# Side-chain requirements for an antibody Fv against a DUF2095 protein

The target is a DUF2095 domain-containing protein from the TACK group: MSEWARRAHHYLNVTGRLRGFRNLSEGQRYEVIREGILEFMRDNPIGEDEAEEALEWFLARRKIHEARVFAKVMGLRIGRRRV

The starting Fv is: VH: QVQLVESGGGVVQPGRSLRLSCAASGFTFSDYNMHWIRQSPGKGLEWVAIIQFVEGIRYYADSVKGRFTISRDNSKNTLYLQMNSLRAEDTAVYYCAKDRRRGGGPGGALDVWGQGTTVTVSS VL: DIQMTQSPSTLSTSVGDRVTITCRASQSISTRLAWYQQKPGKAPKLLIYKASNLQSGVPSRFSGSGSGTEFTLTISSLQPDDFATYYCQQYNKLTTFGQGTKLEIK

Co-folded model of the target and the binder:
Amino acid sequence: MSEWARRAHHYLNVTGRLRGFRNLSEGQRYEVIREGILEFMRDNPIGEDEAEEALEWFLARRKIHEARVFAKVMGLRIGRRRV
Amino acid sequence: QVQLVESGGGVVQPGRSLRLSCAASGFTFSDYNMHWIRQSPGKGLEWVAIIQFVEGIRYYADSVKGRFTISRDNSKNTLYLQMNSLRAEDTAVYYCAKDRRRGGGPGGALDVWGQGTTVTVSS
Amino acid sequence: DIQMTQSPSTLSTSVGDRVTITCRASQSISTRLAWYQQKPGKAPKLLIYKASNLQSGVPSRFSGSGSGTEFTLTISSLQPDDFATYYCQQYNKLTTFGQGTKLEIK
């Protein structure tokens, strides 16, 4: 269970980053999530041992845009069976 | 073959600014997190800043937050440290250092270090 | 922040001795710990990463052990080239260095 990933997702919601999300293109959706994740990370650094757990948390809850952004930012691979 | 070379150090008065550069060669610079570390007389090694391989993710020690900016130019294989509002306690040898591992979170063992550039802040 | 405390601060020893330097973290860092050797006027040199992995080109008399909060660097038989200052570094969350251990000739 990743507390960091849960808090990152909560941050996106409470800061209004997801307002109008469904009306955005896939490219715009990616950028909105990227901006929010990077903003959260600046004040909430994640440890190496936590990063894979956080990715798994996003994937398990079908937070696909967050998972893709996070994996790219952290240099992680998304498992074939999970994507 | 892998090499880091710092430059831009010097003697400046308190309140002034300096920009340090770190020229990298012998590896794919854009794949690696990069670090600035400083060392002053009577103190050991002190972490200053980290920039991840993804531009836009930067972290600073509390002692320099708001005054220093780490940045990178991947097209020039160069790491920078902009140091504003310098204080006497910023006097140190400044090293740039390469994370051993490609990518990853902000932190890692540092397998290559430059020889350092000296910053002296005094009246 | 994760604080790193080394002991001893200074160690007087002789060529041929077995040397142990300890590093303690204020919270668990798993095995995300590195050891560095530094000689006067030179940049630090990586010796050990992941607590126990020897960096390429480092003599086999150096070894590391530990996990969680307690870590050791061991030099099995001290050589003249080994008199230096040694630093530990955690890299589990950002990074923090220990204050150093100076290894001096007795």

Binder residues carry the prefix H: (heavy) or L: (light), target residues have none, and numbering is sequential along each chain. All structures and binding effects described here are computed, not measured.

The site combines a hydrophobic helical patch (Leu38, Met41, Val73, Met74) with a loop from Asn44 to Asp49, which leads into an acidic stretch (Glu48, Asp49, Glu50, Glu52). Initially, CDR-H2 covers the patch, while CDR-H3 and the light chain converge on Glu48. Each step modifies the template, the best design so far.

## 1. H:Gly107Ile and L:Arg32Lys

Swapping in H:Gly107Ile and L:Arg32Lys gives a weaker predicted binder. In the template, L:Arg32 of CDR-L1 lies against Glu48 and forms a salt bridge with it, while H:Gly107 of CDR-H3 has no stable contact. Lysine may not reproduce the broad guanidinium contact, but the variant cannot be placed reliably enough to tell.

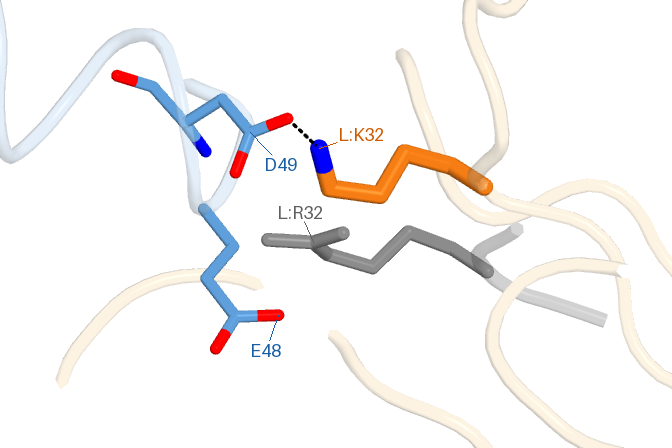
L:Arg32Lys near Glu48 and Asp49, with the old side chain gray, the new one orange and target residues blue. Here and below, any dashes link polar atoms that lie close in one sampled model; a bond that most other predictions lack is treated as absent in the text.

## 2. H:Phe53Asp and H:Gly104Phe

The computed effect of H:Phe53Asp with H:Gly104Phe is reduced target engagement. H:Phe53 originally rests on Val73, and H:Gly104 shares a backbone hydrogen bond with Met74. The new binding mode is uncertain, although a carboxylate would plausibly suit this nonpolar surface poorly.

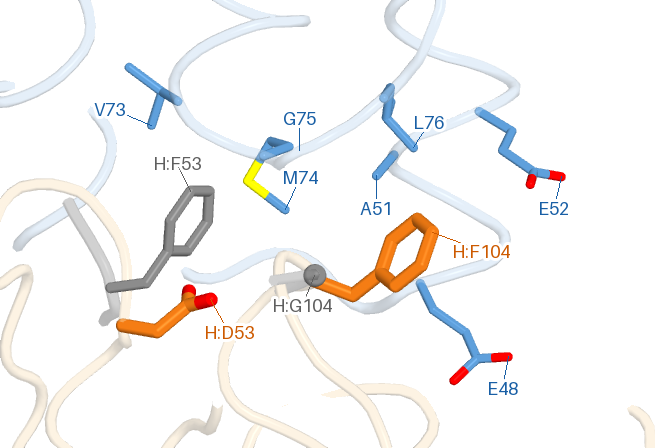
H:Phe53Asp and H:Gly104Phe, with target residues including Glu48, Val73 and Met74.

## 3. H:Tyr59Asp and H:Gly107Ser

Introducing H:Tyr59Asp and H:Gly107Ser lowers predicted affinity. H:Tyr59 of CDR-H2 hydrogen-bonds to the Met41 backbone and lies across Met41, Arg42 and Pro45. Aspartate is probably too short to do both jobs, though no dependable complex emerges.

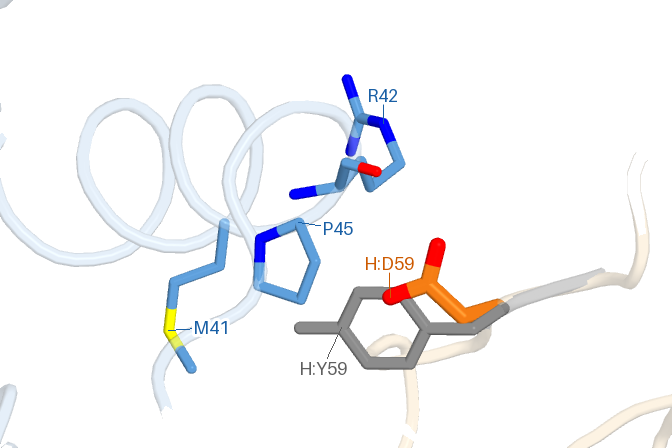
H:Tyr59Asp overlaid on the template's pose, with Met41, Arg42 and Pro45.

## 4. H:Gly107Lys and L:Leu94Phe

Should the binder carry H:Gly107Lys and L:Leu94Phe, its affinity is expected to fall. L:Leu94 of CDR-L3 sits against Pro45 in the template. A rigid ring might fit there less well, or lysine might disturb CDR-H3; the variant's contacts are unresolved.

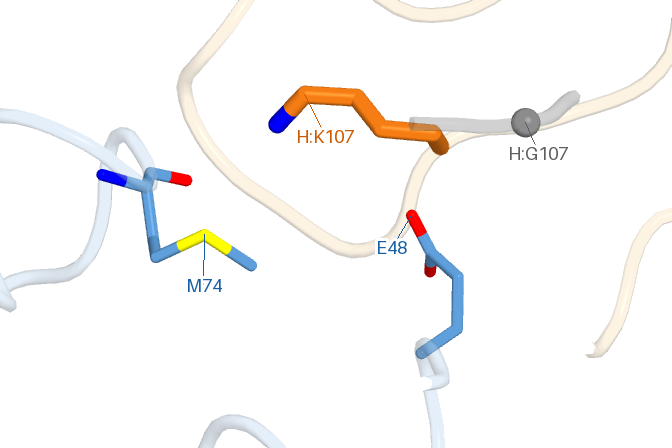
H:Gly107Lys overlaid on the template's pose, with Glu48 and Met74.

## 5. H:Tyr32Ser, H:Gly105Ser and H:Gly107Ser

With H:Tyr32Ser, H:Gly105Ser and H:Gly107Ser swapped in, predicted binding ends up weaker. Of the original residues, only H:Gly105 engages the target steadily, bonding to Glu48 through its backbone. The loop may need conformations that glycine adopts easily, but there is no reliable geometry to confirm this.

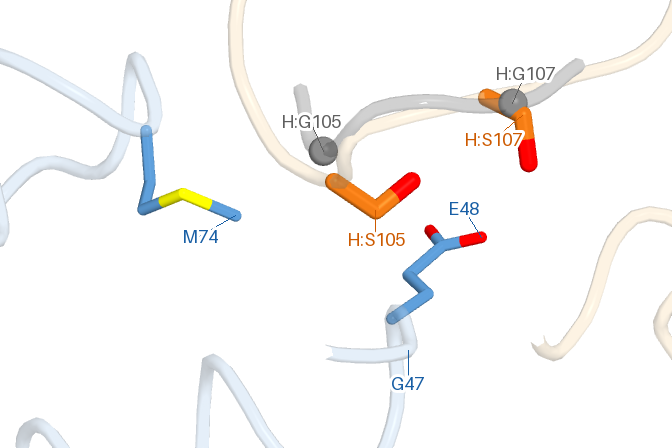
H:Gly105Ser and H:Gly107Ser, with Gly47, Glu48 and Met74.

## 6. H:Val54Leu and H:Arg101Glu

The effect of H:Val54Leu and H:Arg101Glu is a reduction in modelled engagement. In the template, H:Val54 contacts Val73 and H:Arg101 pairs with Glu48. The variant's placement is uncertain, but reversing that charge would likely turn attraction into repulsion.

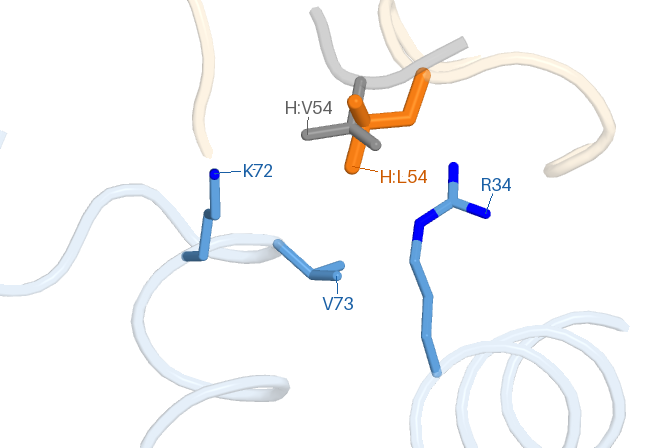
H:Val54Leu, with Arg34, Lys72 and Val73.

## 7. H:Gly105Arg and L:Arg32Lys

Introducing H:Gly105Arg and L:Arg32Lys lowers computed affinity. Both original residues engage Glu48, and their replacements yield no trustworthy complex. Extra positive charge is apparently insufficient near this acidic stretch, perhaps because arginine crowds a close backbone approach.

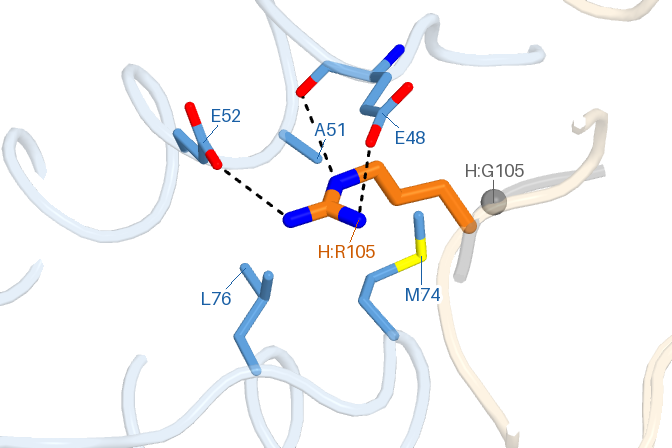
H:Gly105Arg, with target residues including Glu48, Glu52 and Met74.

## 8. H:Phe53Ile and H:Gly103Ile

If the binder carries H:Phe53Ile and H:Gly103Ile, its predicted affinity falls. The ring on Val73 is removed, and a branched residue replaces a glycine without persistent contacts. Lacking a well-defined complex, neither change can be singled out. The starting design remains the template.

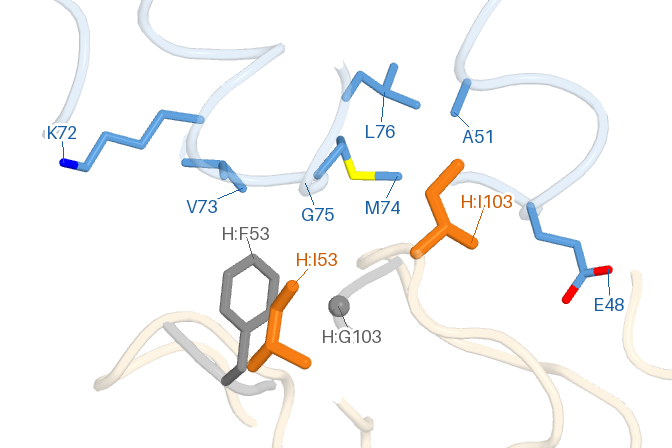
H:Phe53Ile and H:Gly103Ile, with target residues including Val73, Met74 and Gly75.

## 9. H:Pro106Ser and H:Ala109Gln

Swapping in H:Pro106Ser and H:Ala109Gln gives a stronger predicted binder, and both enter the template. Their own contacts do not explain this: H:Ser106 only grazes Ile46, as proline did, and H:Gln109, like alanine, has no steady partner. Elsewhere, L:Asn92 gains hydrogen bonds to the Asp49 side chain and backbone, and L:Lys93 settles against Ile46. A more pliable CDR-H3 may let the light chain seat better.

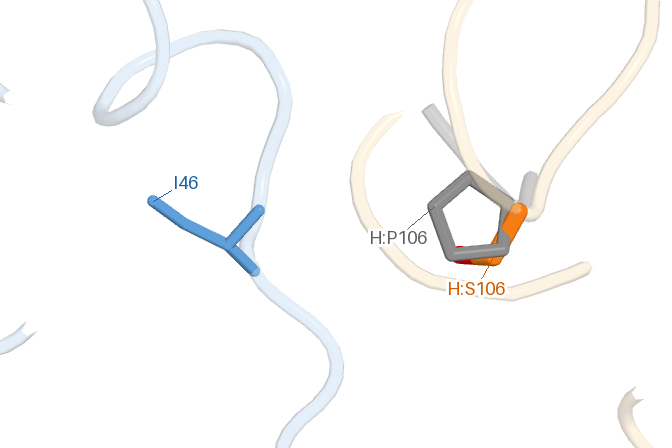
H:Pro106Ser beside Ile46.

## 10. H:Gln52His and L:Lys93Pro

The effect of H:Gln52His and L:Lys93Pro is improved computed engagement, and both are carried forward. H:Gln52 skimmed Val73, and histidine lightly reaches Met41 and Met74 as well. L:Pro93 keeps lysine's packing against Pro45 and Ile46, though not Gly47, and may stiffen CDR-L3.

The binder also shifts. H:Phe53 meets Met74, H:Ser106 forms a backbone hydrogen bond with Ile46, and H:Gln109 bonds to Glu48. These gains seem to outweigh the packing lost by H:Tyr59 against Met41 and Arg42, and by L:Arg32 against Glu48.

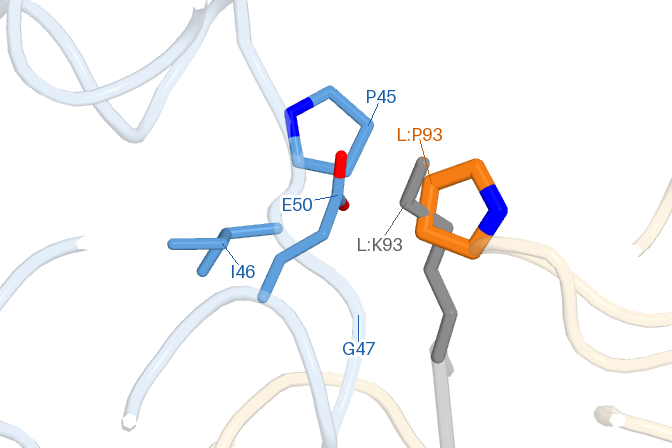
L:Lys93Pro, with Pro45, Ile46, Gly47 and Glu50.

## 11. H:Tyr59Met and H:Gly105Phe

Introducing H:Tyr59Met and H:Gly105Phe lowers predicted affinity sharply. Methionine lacks the hydroxyl with which tyrosine can bond to the Met41 backbone. H:Gly105 lies close to Ile46, Gly47, Glu48, Ala51 and Met74, where a ring may not fit. Neither inference can be checked, as the variant has no credible placement.

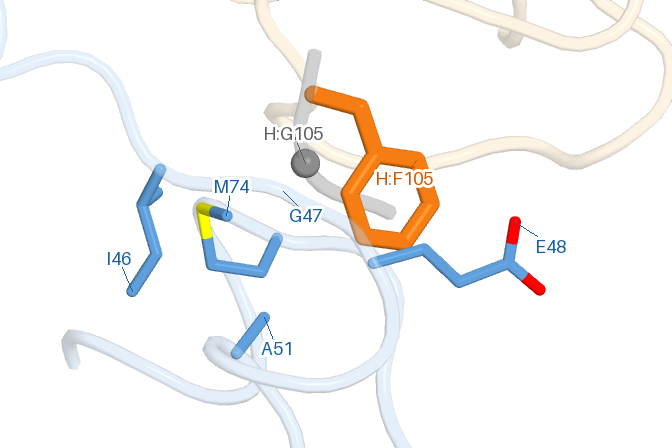
H:Gly105Phe, with Ile46, Gly47, Glu48, Ala51 and Met74.

## 12. H:Phe53Trp, H:Gly105Ser and H:Gln109Arg

Should the binder carry H:Phe53Trp, H:Gly105Ser and H:Gln109Arg, its affinity is expected to drop. H:Trp53 trades packing against Met74 for contact with Val73 and a hydrogen bond to its backbone. H:Ser105 brushes only Ile46, and H:Arg109 loses glutamine's bond to Glu48 despite its complementary charge. The new contacts apparently fail to compensate.

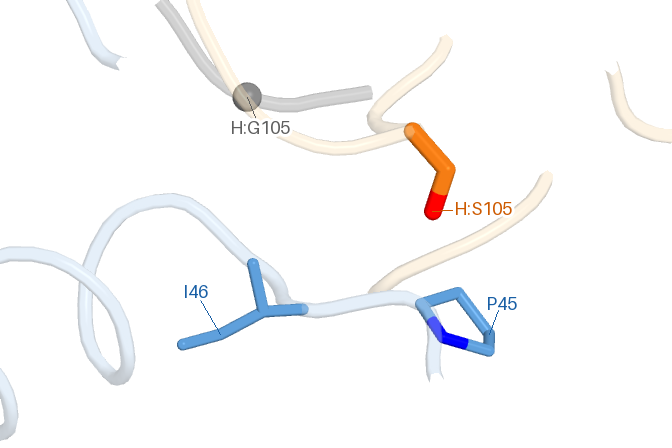
H:Gly105Ser near Pro45 and Ile46, with the template overlaid on the new pose.

## 13. H:Phe53Trp and H:Gly103Leu

With H:Phe53Trp and H:Gly103Leu swapped in, predicted binding ends up far weaker. Tryptophan leaves Met74 and merely grazes Lys72 and Val73, while leucine extends glycine's faint Met74 contact to Gly75. The binder moves, losing hydrogen bonds from H:Gly104 to Met74, H:Ser106 to Ile46 and H:Gln109 to Glu48. New bonds from H:Gly105 to Met74 and L:Ser30 to Asp49, with H:Tyr59 returning to Met41, seem a poor exchange.

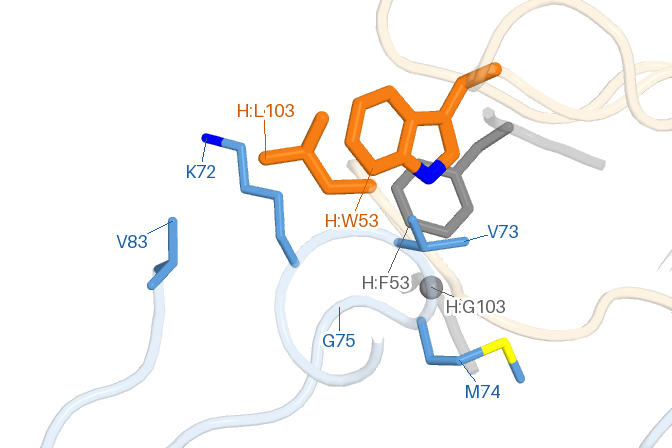
H:Phe53Trp and H:Gly103Leu, with target residues including Lys72, Val73, Met74 and Gly75.

## 14. H:Phe53Ile and H:Val54Trp

The modelled effect of H:Phe53Ile and H:Val54Trp is greatly reduced engagement. H:Trp54 keeps valine's contact with Val73, bonds to its backbone and reaches Arg34 and Leu38. H:Gly105 also gains a backbone bond with Glu48, and L:Arg32 meets Asp49. However, H:Ile53 loses Met74, and the backbone bond between H:Ser106 and Ile46 disappears, suggesting that these interactions matter more than broader contact.

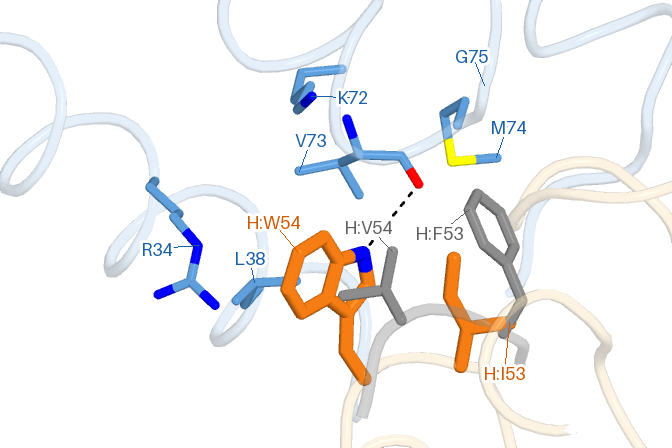
H:Phe53Ile and H:Val54Trp, with target residues including Arg34, Leu38, Val73 and Met74.

## 15. H:Tyr59Arg and H:Arg101Met

Introducing H:Tyr59Arg and H:Arg101Met lowers computed affinity steeply. In this template, H:Arg101 forms salt bridges with Glu48 and Glu52, which neutral methionine cannot do. The tyrosine spanning the Met41 backbone and Pro45 is also gone. Either loss could be responsible, and the resulting geometry is uncertain.

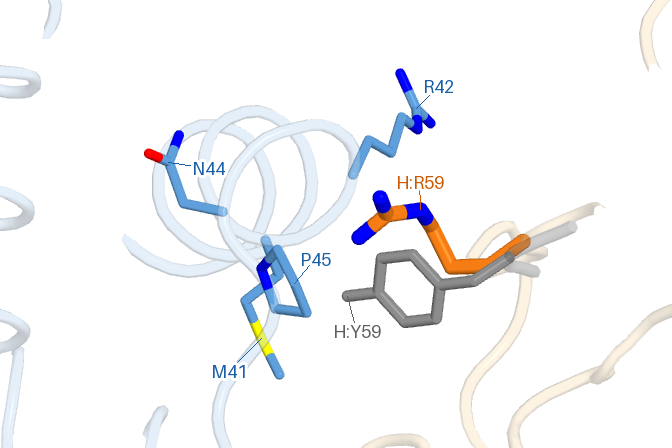
H:Tyr59Arg, with Met41, Arg42, Asn44 and Pro45.

## 16. H:His52Ile, H:Asp99Arg and H:Gly103Arg

Should the binder carry H:His52Ile, H:Asp99Arg and H:Gly103Arg, its affinity is predicted to rise, and all three are retained. H:Arg99 lies against Glu48, whereas aspartate had no stable contact. H:Arg103 rests on Gly75, replacing glycine's faint contact with Met74, and H:Ile52 only skims Met41. The added positive charge plausibly complements the acidic stretch, although no substitution is tested alone.

H:Arg101 and H:Gly105 gain hydrogen bonds to the Glu48 backbone, and L:Arg32 pairs with Glu50. In exchange, H:Gly104 and H:Gln109 lose their bonds to Met74 and Glu48, respectively, and L:Pro93 leaves Ile46.

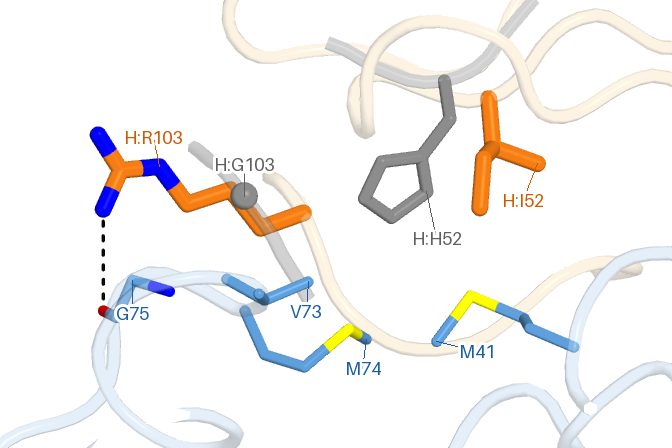
H:His52Ile and H:Gly103Arg, with Met41, Val73, Met74 and Gly75.

## The resulting design and the target's preferences

The best design overall is: VH: QVQLVESGGGVVQPGRSLRLSCAASGFTFSDYNMHWIRQSPGKGLEWVAIIIFVEGIRYYADSVKGRFTISRDNSKNTLYLQMNSLRAEDTAVYYCAKRRRRRGGSGGQLDVWGQGTTVTVSS VL: DIQMTQSPSTLSTSVGDRVTITCRASQSISTRLAWYQQKPGKAPKLLIYKASNLQSGVPSRFSGSGSGTEFTLTISSLQPDDFATYYCQQYNPLTTFGQGTKLEIK

It differs from the start by H:Gln52Ile, H:Asp99Arg, H:Gly103Arg, H:Pro106Ser, H:Ala109Gln and L:Lys93Pro. Its predicted binding is far better, and its interface is modelled with confidence.

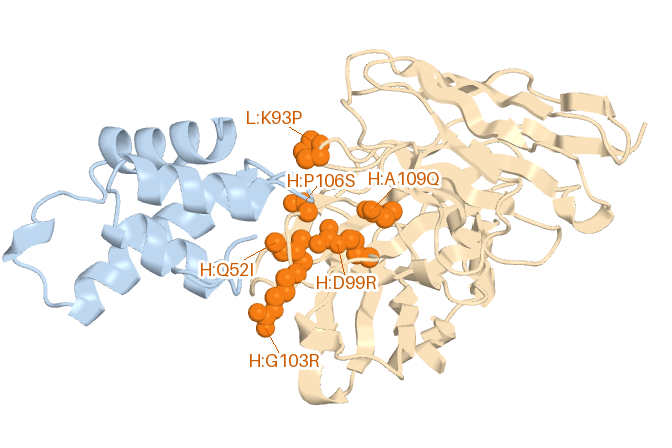
The final complex, with the target pale blue, the binder pale orange and side chains that differ from the start as orange spheres.

Because substitutions always came in groups, preferences at single positions remain inferences. On the hydrophobic patch, the predictions favor closely fitted nonpolar side chains: H:Phe53 on Met74, H:Val54 on Val73, and H:Ile57 on Leu38, Met41 and Arg42. H:Tyr59 combines aromatic packing with a hydrogen bond to the Met41 backbone, and joins L:Pro93 and L:Leu94 around Pro45.

At the acidic stretch they favor well-placed arginines: H:Arg99 on Glu48, H:Arg101 on Glu48 and Glu52, and L:Arg32 with Asp49 and Glu50. H:Arg103 adds contact with Gly75. The small H:Gly105 and H:Ser106 appear to let CDR-H3 pair its backbone with Glu48 and Ile46.

The predictions disfavor acidic replacements at contact positions and removal of the salt-bridging arginines. Every variant replacing H:Phe53, H:Val54, H:Tyr59, H:Gly105 or H:Gly107 also fared worse, even when it added contacts. The favored binder preserves that packing and those glycines, and places positive charge where it can reach the target's acids without crowding the backbone.